A minibinder against a Clostridia DUF4143 domain-containing protein

A glutamine in a loop just past the end of a helix marks this site on the target, a DUF4143 domain-containing protein from Clostridia. The starting binder, 66 residues long, meets it with several hydrogen bonds and lays two helices against the target's N-terminal region. All structures here are modeled, and every effect on binding is a prediction rather than a measurement.

Target sequence: MNATQAEMKVLIAAISALRTPAIPGEYDIHQQIALALQQAQVDFTHEYRLGPRRRIDFRAGRIGIEVKKGRPVTSQLLTQLRKYLESEDLDGMIVVTQRAVNLPATIYGKPVYLLSLNRLWGVALP

Starting binder: SNEEAIAVVARYVERGRRGKLTKQAYAALLEIVRELMRETRNNRRAQRELRAFERFLLRELAKFAQ

Here is the predicted structure of the unmutated complex.
């Protein structure tokens, strides 16, 4: 296990502690992720700028976190992740989606982890 | 490297000593420590350091069992 893998495990555990919302639609997943990271005493930046016209939802340490609502098209998501992971500022990524999608385990040798809210909370989304 | 991963754990353990982490964070760190202990069986310095982290993490996790 290297440093990137260790940091990702901590971040995944922090985000995985999020509870299912009592009322759908009142839930701000970005705010909830920020709260989870704060409670785990993780230093992070919300809306971290990777370059011109390129911003990732969170950077915690050297790990990018991107939230995708709805049902992302896998090819478009992969194109976006490749653009993010070209950055020297990121050593790995966590992608938080409502529905699980197939993602490679690495991009440019950098680990990628998908965290599905449906699998975490045990609910089906429309 | 394992040394760099141990440094990550050390950083979070230090944060836990200064101010409480969540149960989930302590549980994740314990899993990481135990995996690193398995990977560094032939490194006495790493084993000693990781066992100290394990003892601290187990004490913190015990506080959530009440």

Each step makes replacements in the parent, meaning the best binder so far.

The first step is Val8Ile, in helix 1, where valine rests against target Ala3 and Ala6. The predicted effect on binding is a loss. Isoleucine trades Ala6 for target Glu7, and binder Tyr12 stops packing against that glutamate. The extra carbon probably fits poorly between the closely spaced helices.

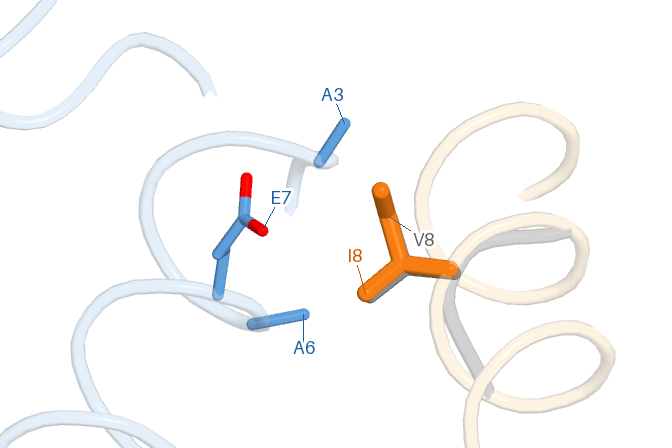
Val8Ile beside target Ala3, Ala6 and Glu7, with the old side chain gray, the new one orange and target residues blue. Each close-up shows one of several predicted models, with close polar atoms joined by dashes; a bond that most other predictions lack is treated as absent in the text.

Arg11Lys + Leu36Phe changes a helix 1 arginine paired with target Glu7 and a helix 2 leucine that grazes target Met1. The modeled complex is far less stable. Lysine keeps the salt bridge, while phenylalanine takes over target Met1 and Ala6 from binder Ile32. Crowding by the ring is a plausible cause, though neither replacement is tested alone.

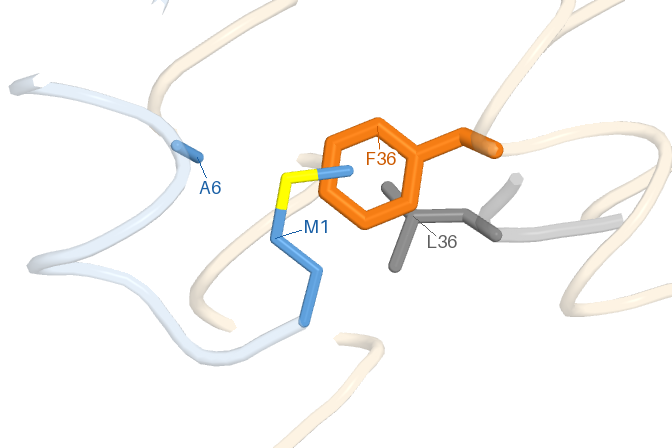
Leu36Phe with target Met1 and Ala6.

Ala5Leu + Leu21His alters a helix 1 contact with target Asn2 and a loop contact with target Gln41. The predicted interaction is much weaker than the parent's. Leucine adds target Met1 and histidine bonds to the target Ala40 backbone, but binder Val8, Tyr12 and Glu39 each lose a contact. The new contacts may come at the expense of the overall fit.

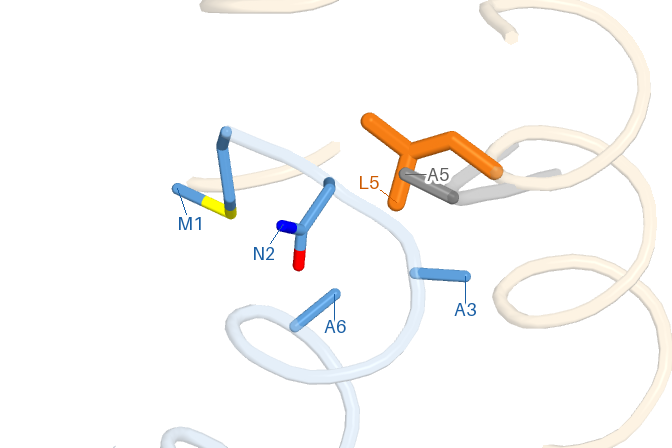
Ala5Leu with target Met1, Asn2, Ala3 and Ala6.

Arg11Asn replaces the arginine that forms a salt bridge with target Glu7. With it in place, the binder is expected to bind about as well, and the parent stays. Asparagine makes no lasting target contact, which suggests that the bridge contributes little, as is common for charge pairs exposed to water.

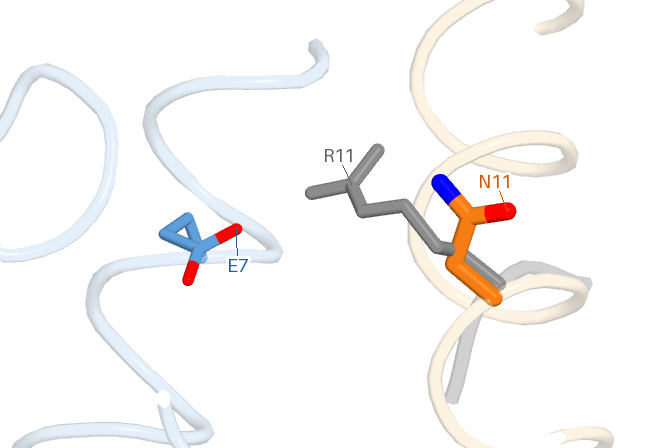
Arg11Asn with target Glu7.

Glu39Arg changes a helix 2 glutamate that lies against target Met1 and hydrogen bonds to its backbone. The binding prediction is a loss. Arginine still touches Met1 but gives up the bond. An acidic acceptor probably suits the target's amino terminus better than a positively charged donor.

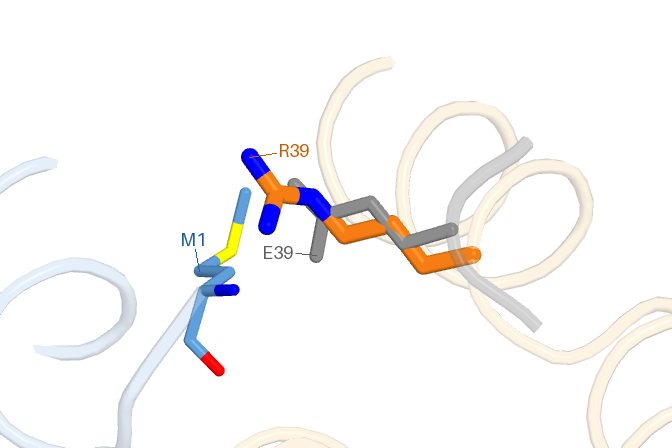
Glu39Arg with target Met1.

Ser1Arg replaces the binder's first residue, which only brushes target Met1, Asn2 and Ala3. The modeled complex is about equally stable, and the replacement is not kept. Arginine stays just as peripheral, so this position seems to have little to engage.

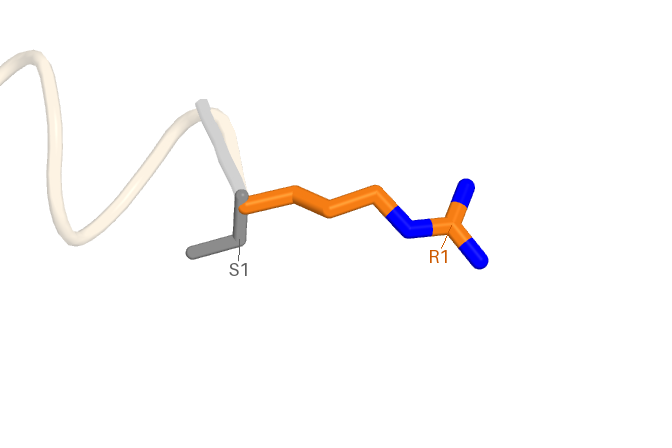
Ser1Arg, with no target residue close enough to draw.

Arg15Thr changes a helix 1 arginine that bonds to the backbone of target Gln41 and pairs with target Asp43. The computed interaction loses strength against the parent. Threonine touches Gln41 but makes neither polar contact, probably because it is short and uncharged.

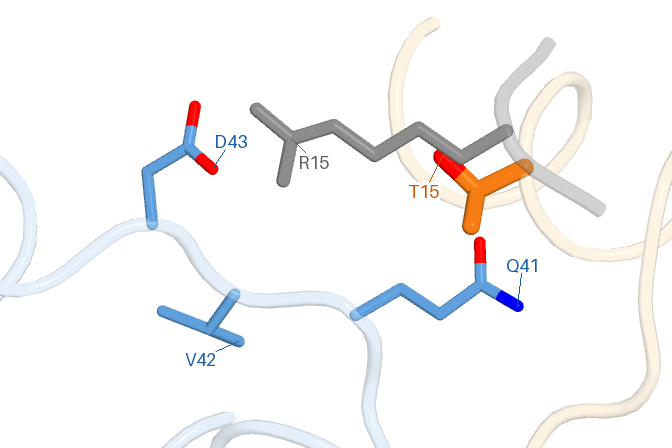
Arg15Thr with target Gln41, Val42 and Asp43.

Gly19Arg falls in the binder's loop, where the glycine backbone hydrogen bonds to target Gln41. This variant is expected to bind better, and it becomes the parent. Arginine keeps that bond and also rests against Gln41, while the backbone of binder Arg15 gains a bond to the same residue. A side chain here appears to help enclose the glutamine.

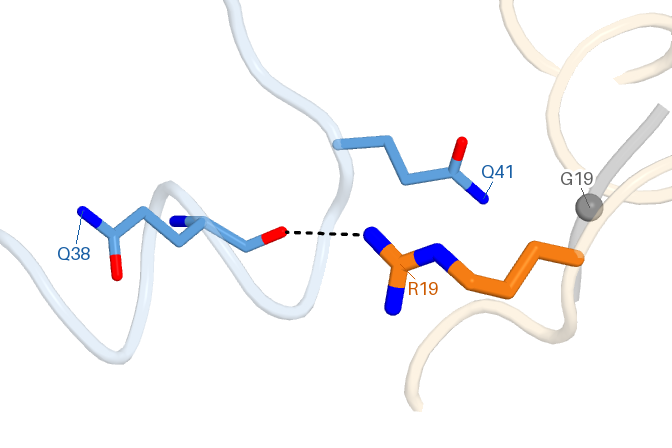
Gly19Arg with target Gln38 and Gln41.

Gln24His + Glu39Lys changes two helix 2 residues, one touching target Ala17 and the other bonded to the target Met1 backbone. The predicted result is a loss of binding. Histidine keeps Ala17, but lysine nearly leaves Met1, and the backbones of binder Arg15 and Arg19 lose their bonds to target Gln41. A new backbone bond from binder Asn2 to Met1 apparently does not compensate. The result echoes Glu39Arg, although histidine may share the blame.

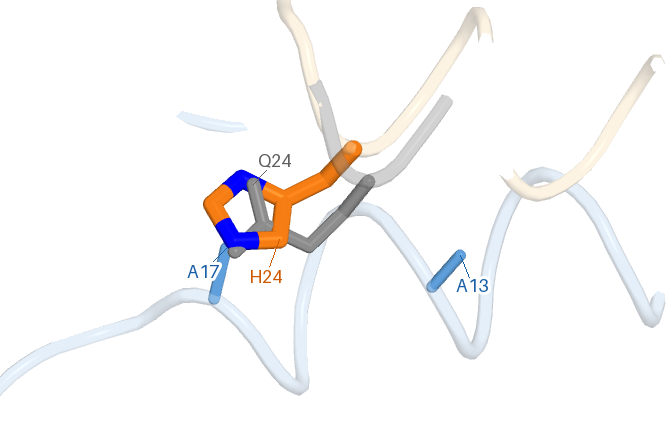
Gln24His with target Ala13 and Ala17.

Glu4Ile + Gln24Met replaces a helix 1 glutamate that skims target Ala3 and the glutamine against target Ala17. The complex is predicted to be far less stable. Isoleucine settles onto Ala3 and methionine adds target Ser16, yet binder Val8 leaves target Ala6, and binder Tyr12 and Arg15 also lose contacts. Added packing at the edges may shift the center out of place, but the two effects cannot be separated.

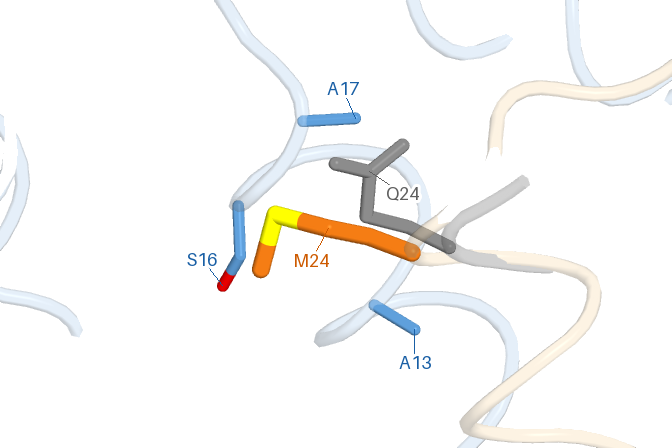
Gln24Met with target Ala13, Ser16 and Ala17.

Glu4Asp + Arg15Lys changes the same glutamate near target Ala3 and the arginine holding target Gln41 and Asp43. The modeled interaction gains strength over the parent, and both replacements carry forward. Aspartate remains marginal, and lysine reproduces all of the arginine's contacts. The contacts do not explain the gain.

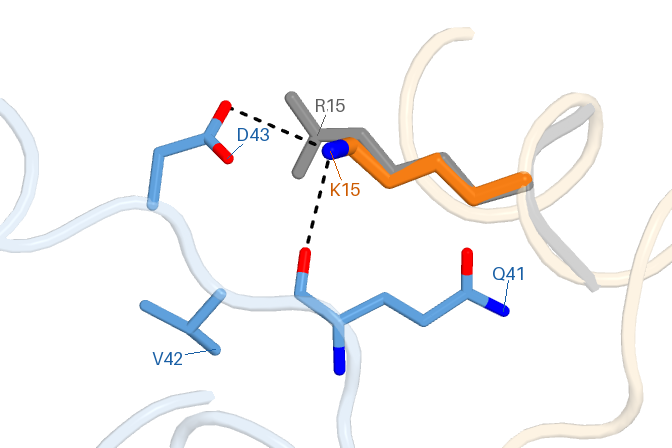
Arg15Lys with target Gln41, Val42 and Asp43.

Tyr12Gln + Glu31Gln replaces a helix 1 tyrosine that bonds to target Glu7 and covers target Val10 and Val42, along with a helix 2 glutamate at the fringe of target Lys9. The binder is expected to bind worse. Its Gln12 keeps Val10 and bonds to the target Ala40 backbone but loses Glu7 and Val42, while its Gln31 has no stable partner. The binder's backbone bonds from positions 15 and 19 to target Gln41 also disappear. The missing ring is the likelier cause, though it is not isolated.

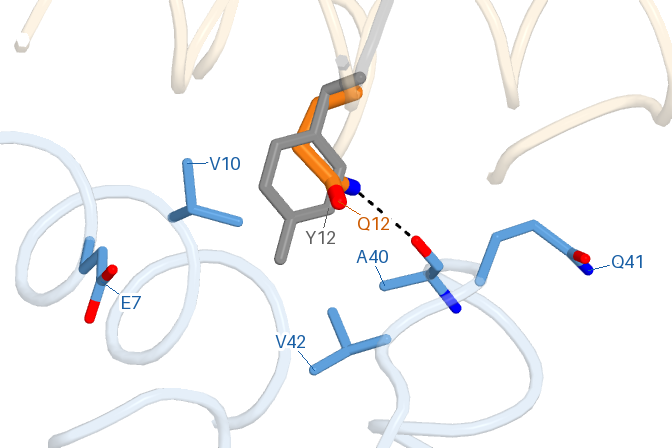
Tyr12Gln with target Glu7, Val10, Ala40, Gln41 and Val42.

Ser1Trp + Glu31Trp puts large rings at positions that hardly reach the target's first residues and its Lys9, respectively. The binding prediction is essentially unchanged, so the parent stays. Binder Trp1 finds no lasting contact, while Trp31 lies against target Met1 and Lys9. Extra contact on this flank seems to bring little net benefit.

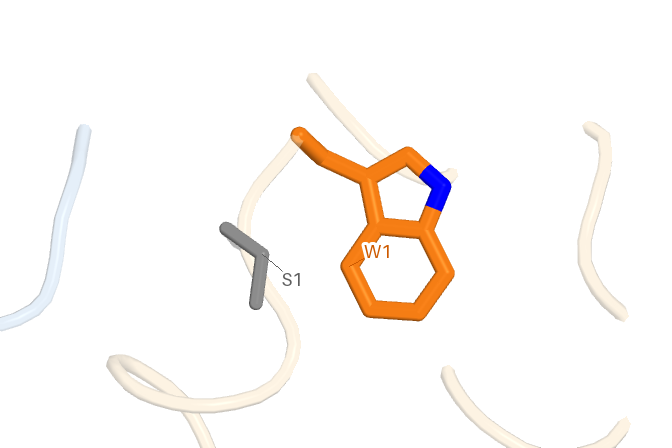
Ser1Trp, with the old binder laid onto the new pose and no target residue close enough to draw.

Glu31Leu changes only the glutamate that grazes target Lys9. The computed complex is about as stable as before, and the replacement is set aside. Leucine has no consistent target contact, supporting the view that position 31 is tolerant and that Tyr12Gln drives the earlier loss.

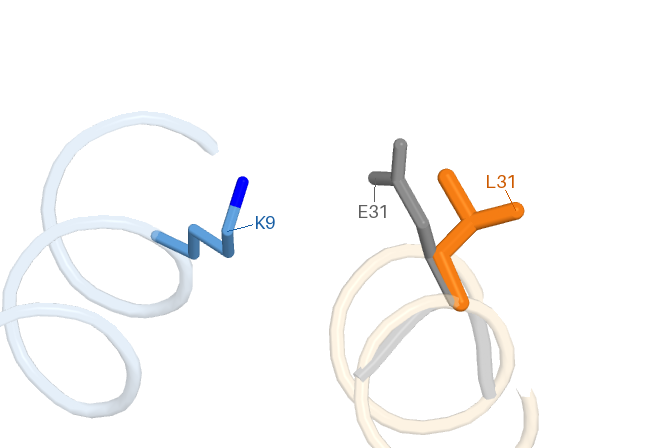
Glu31Leu with target Lys9.

Lys15Ser + Glu39Phe replaces the lysine engaging target Gln41 and Asp43 and the glutamate bonded to target Met1. The predicted interaction loses a great deal of strength. Serine still bonds to the Gln41 backbone but lacks the salt bridge, and phenylalanine touches Met1 without a hydrogen bond. Both probably contribute, since earlier single replacements that remove these polar contacts also fare worse.

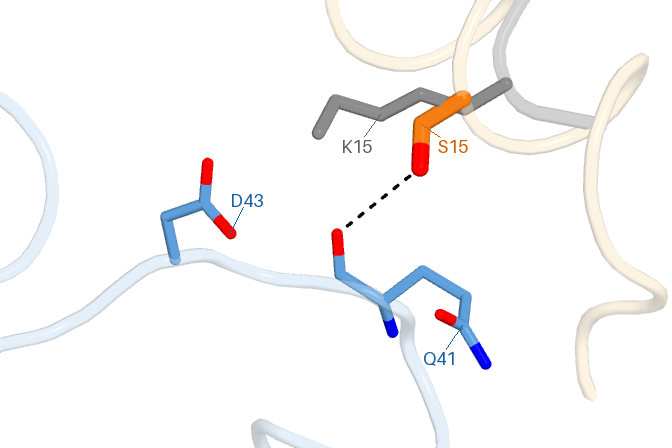
Lys15Ser with target Gln41 and Asp43.

Val8His changes the valine that, in this parent, sits against target Ala3, Ala6 and Glu7. Binding is expected to be worse. Histidine keeps Ala6 and Glu7, but binder Arg11 and Tyr12 both lose their hold on Glu7. Like isoleucine, it seems too large to leave its neighbors undisturbed.

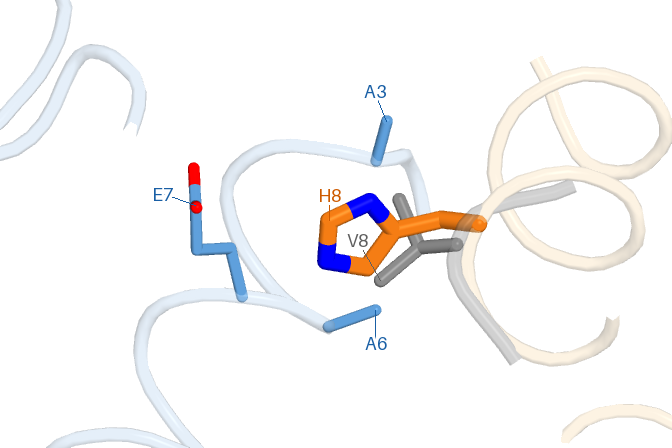
Val8His with target Ala3, Ala6 and Glu7.

Val8Ala + Glu35Ala trims that valine and a helix 2 glutamate lying against target Met1. The modeled complex is far less stable. The alanines scarcely reach target Ala3 and Met1, and contacts with target Gln41 and Val42 are lost farther away. Alanine may underfill position 8, although the loss belongs to the pair.

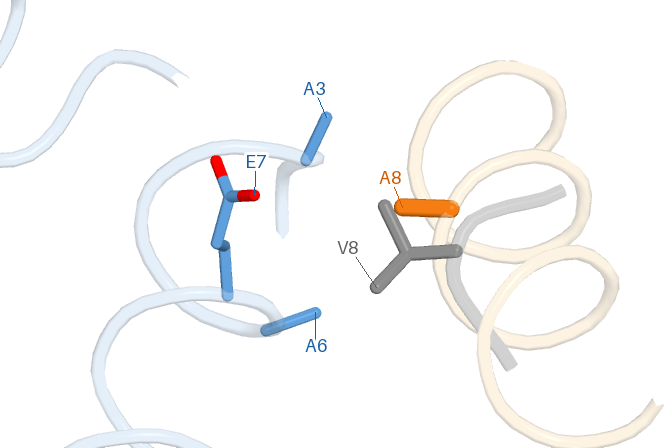
Val8Ala with target Ala3, Ala6 and Glu7.

Thr22Pro + Gln24Ala changes a loop threonine touching target Gln39 and the glutamine now against target Ala13 and Ala17. The interaction is predicted to gain strength, and both replacements are kept. Proline contacts target Gln39 and Ala40, binder Leu21 also reaches Ala40, and alanine largely withdraws from the target. Proline may stiffen the loop while the smaller residue lets it settle, but neither is tested alone.

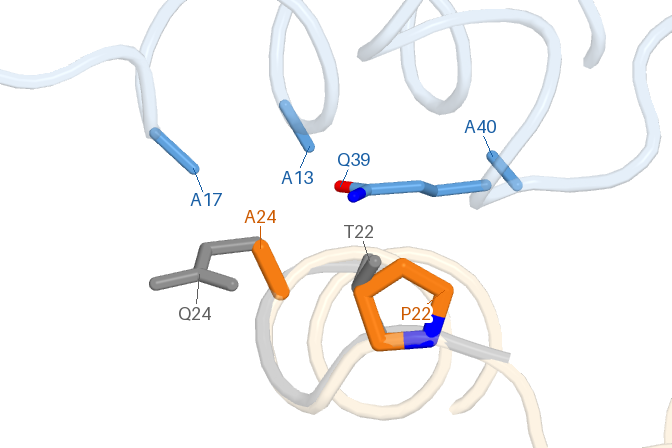
Thr22Pro + Gln24Ala with target Ala13, Ala17, Gln39 and Ala40.

The best design overall carries Glu4Asp + Arg15Lys + Gly19Arg + Thr22Pro + Gln24Ala. It is predicted to bind far better than the starting binder, and its interface is modeled with confidence.

Final binder: SNEDAIAVVARYVEKGRRRKLPKAAYAALLEIVRELMRETRNNRRAQRELRAFERFLLRELAKFAQ

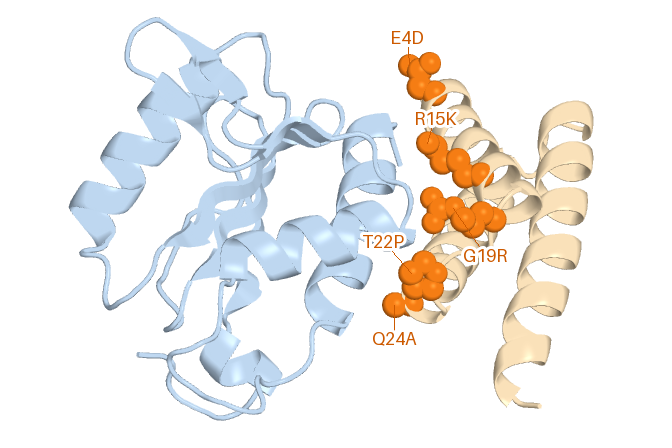
The whole final complex, with the target pale blue, the binder pale orange and side chains that differ from the start as orange spheres.

The predictions favor a binder that holds both the target's Gln41 loop and its amino terminus. At the loop, they favor a long, positive side chain at binder position 15 to reach target Asp43, with Arg19 and Leu21 around the glutamine. Proline at 22 and alanine at 24 are favored as a pair. In the middle, valine at 8 appears to be the size that suits target Ala3 and Ala6, and tyrosine at 12 supplies a ring for target Val10 and Val42 along with a hydrogen bond to Glu7. At the terminus, binder Ile32 and Glu35 lie against target Met1, and position 39 is best left as a glutamate that can accept a backbone hydrogen bond.

The predictions argue against resizing binder position 8, shortening 15 to a small polar residue, or making 39 basic. Larger or more hydrophobic residues at 4, 5, 24 and 36 deserve caution, though they appear only in paired replacements. Positions 1, 11 and 31 tolerate change without an evident gain. Across this site, added contacts tend not to improve predicted binding when the central ones are lost with them.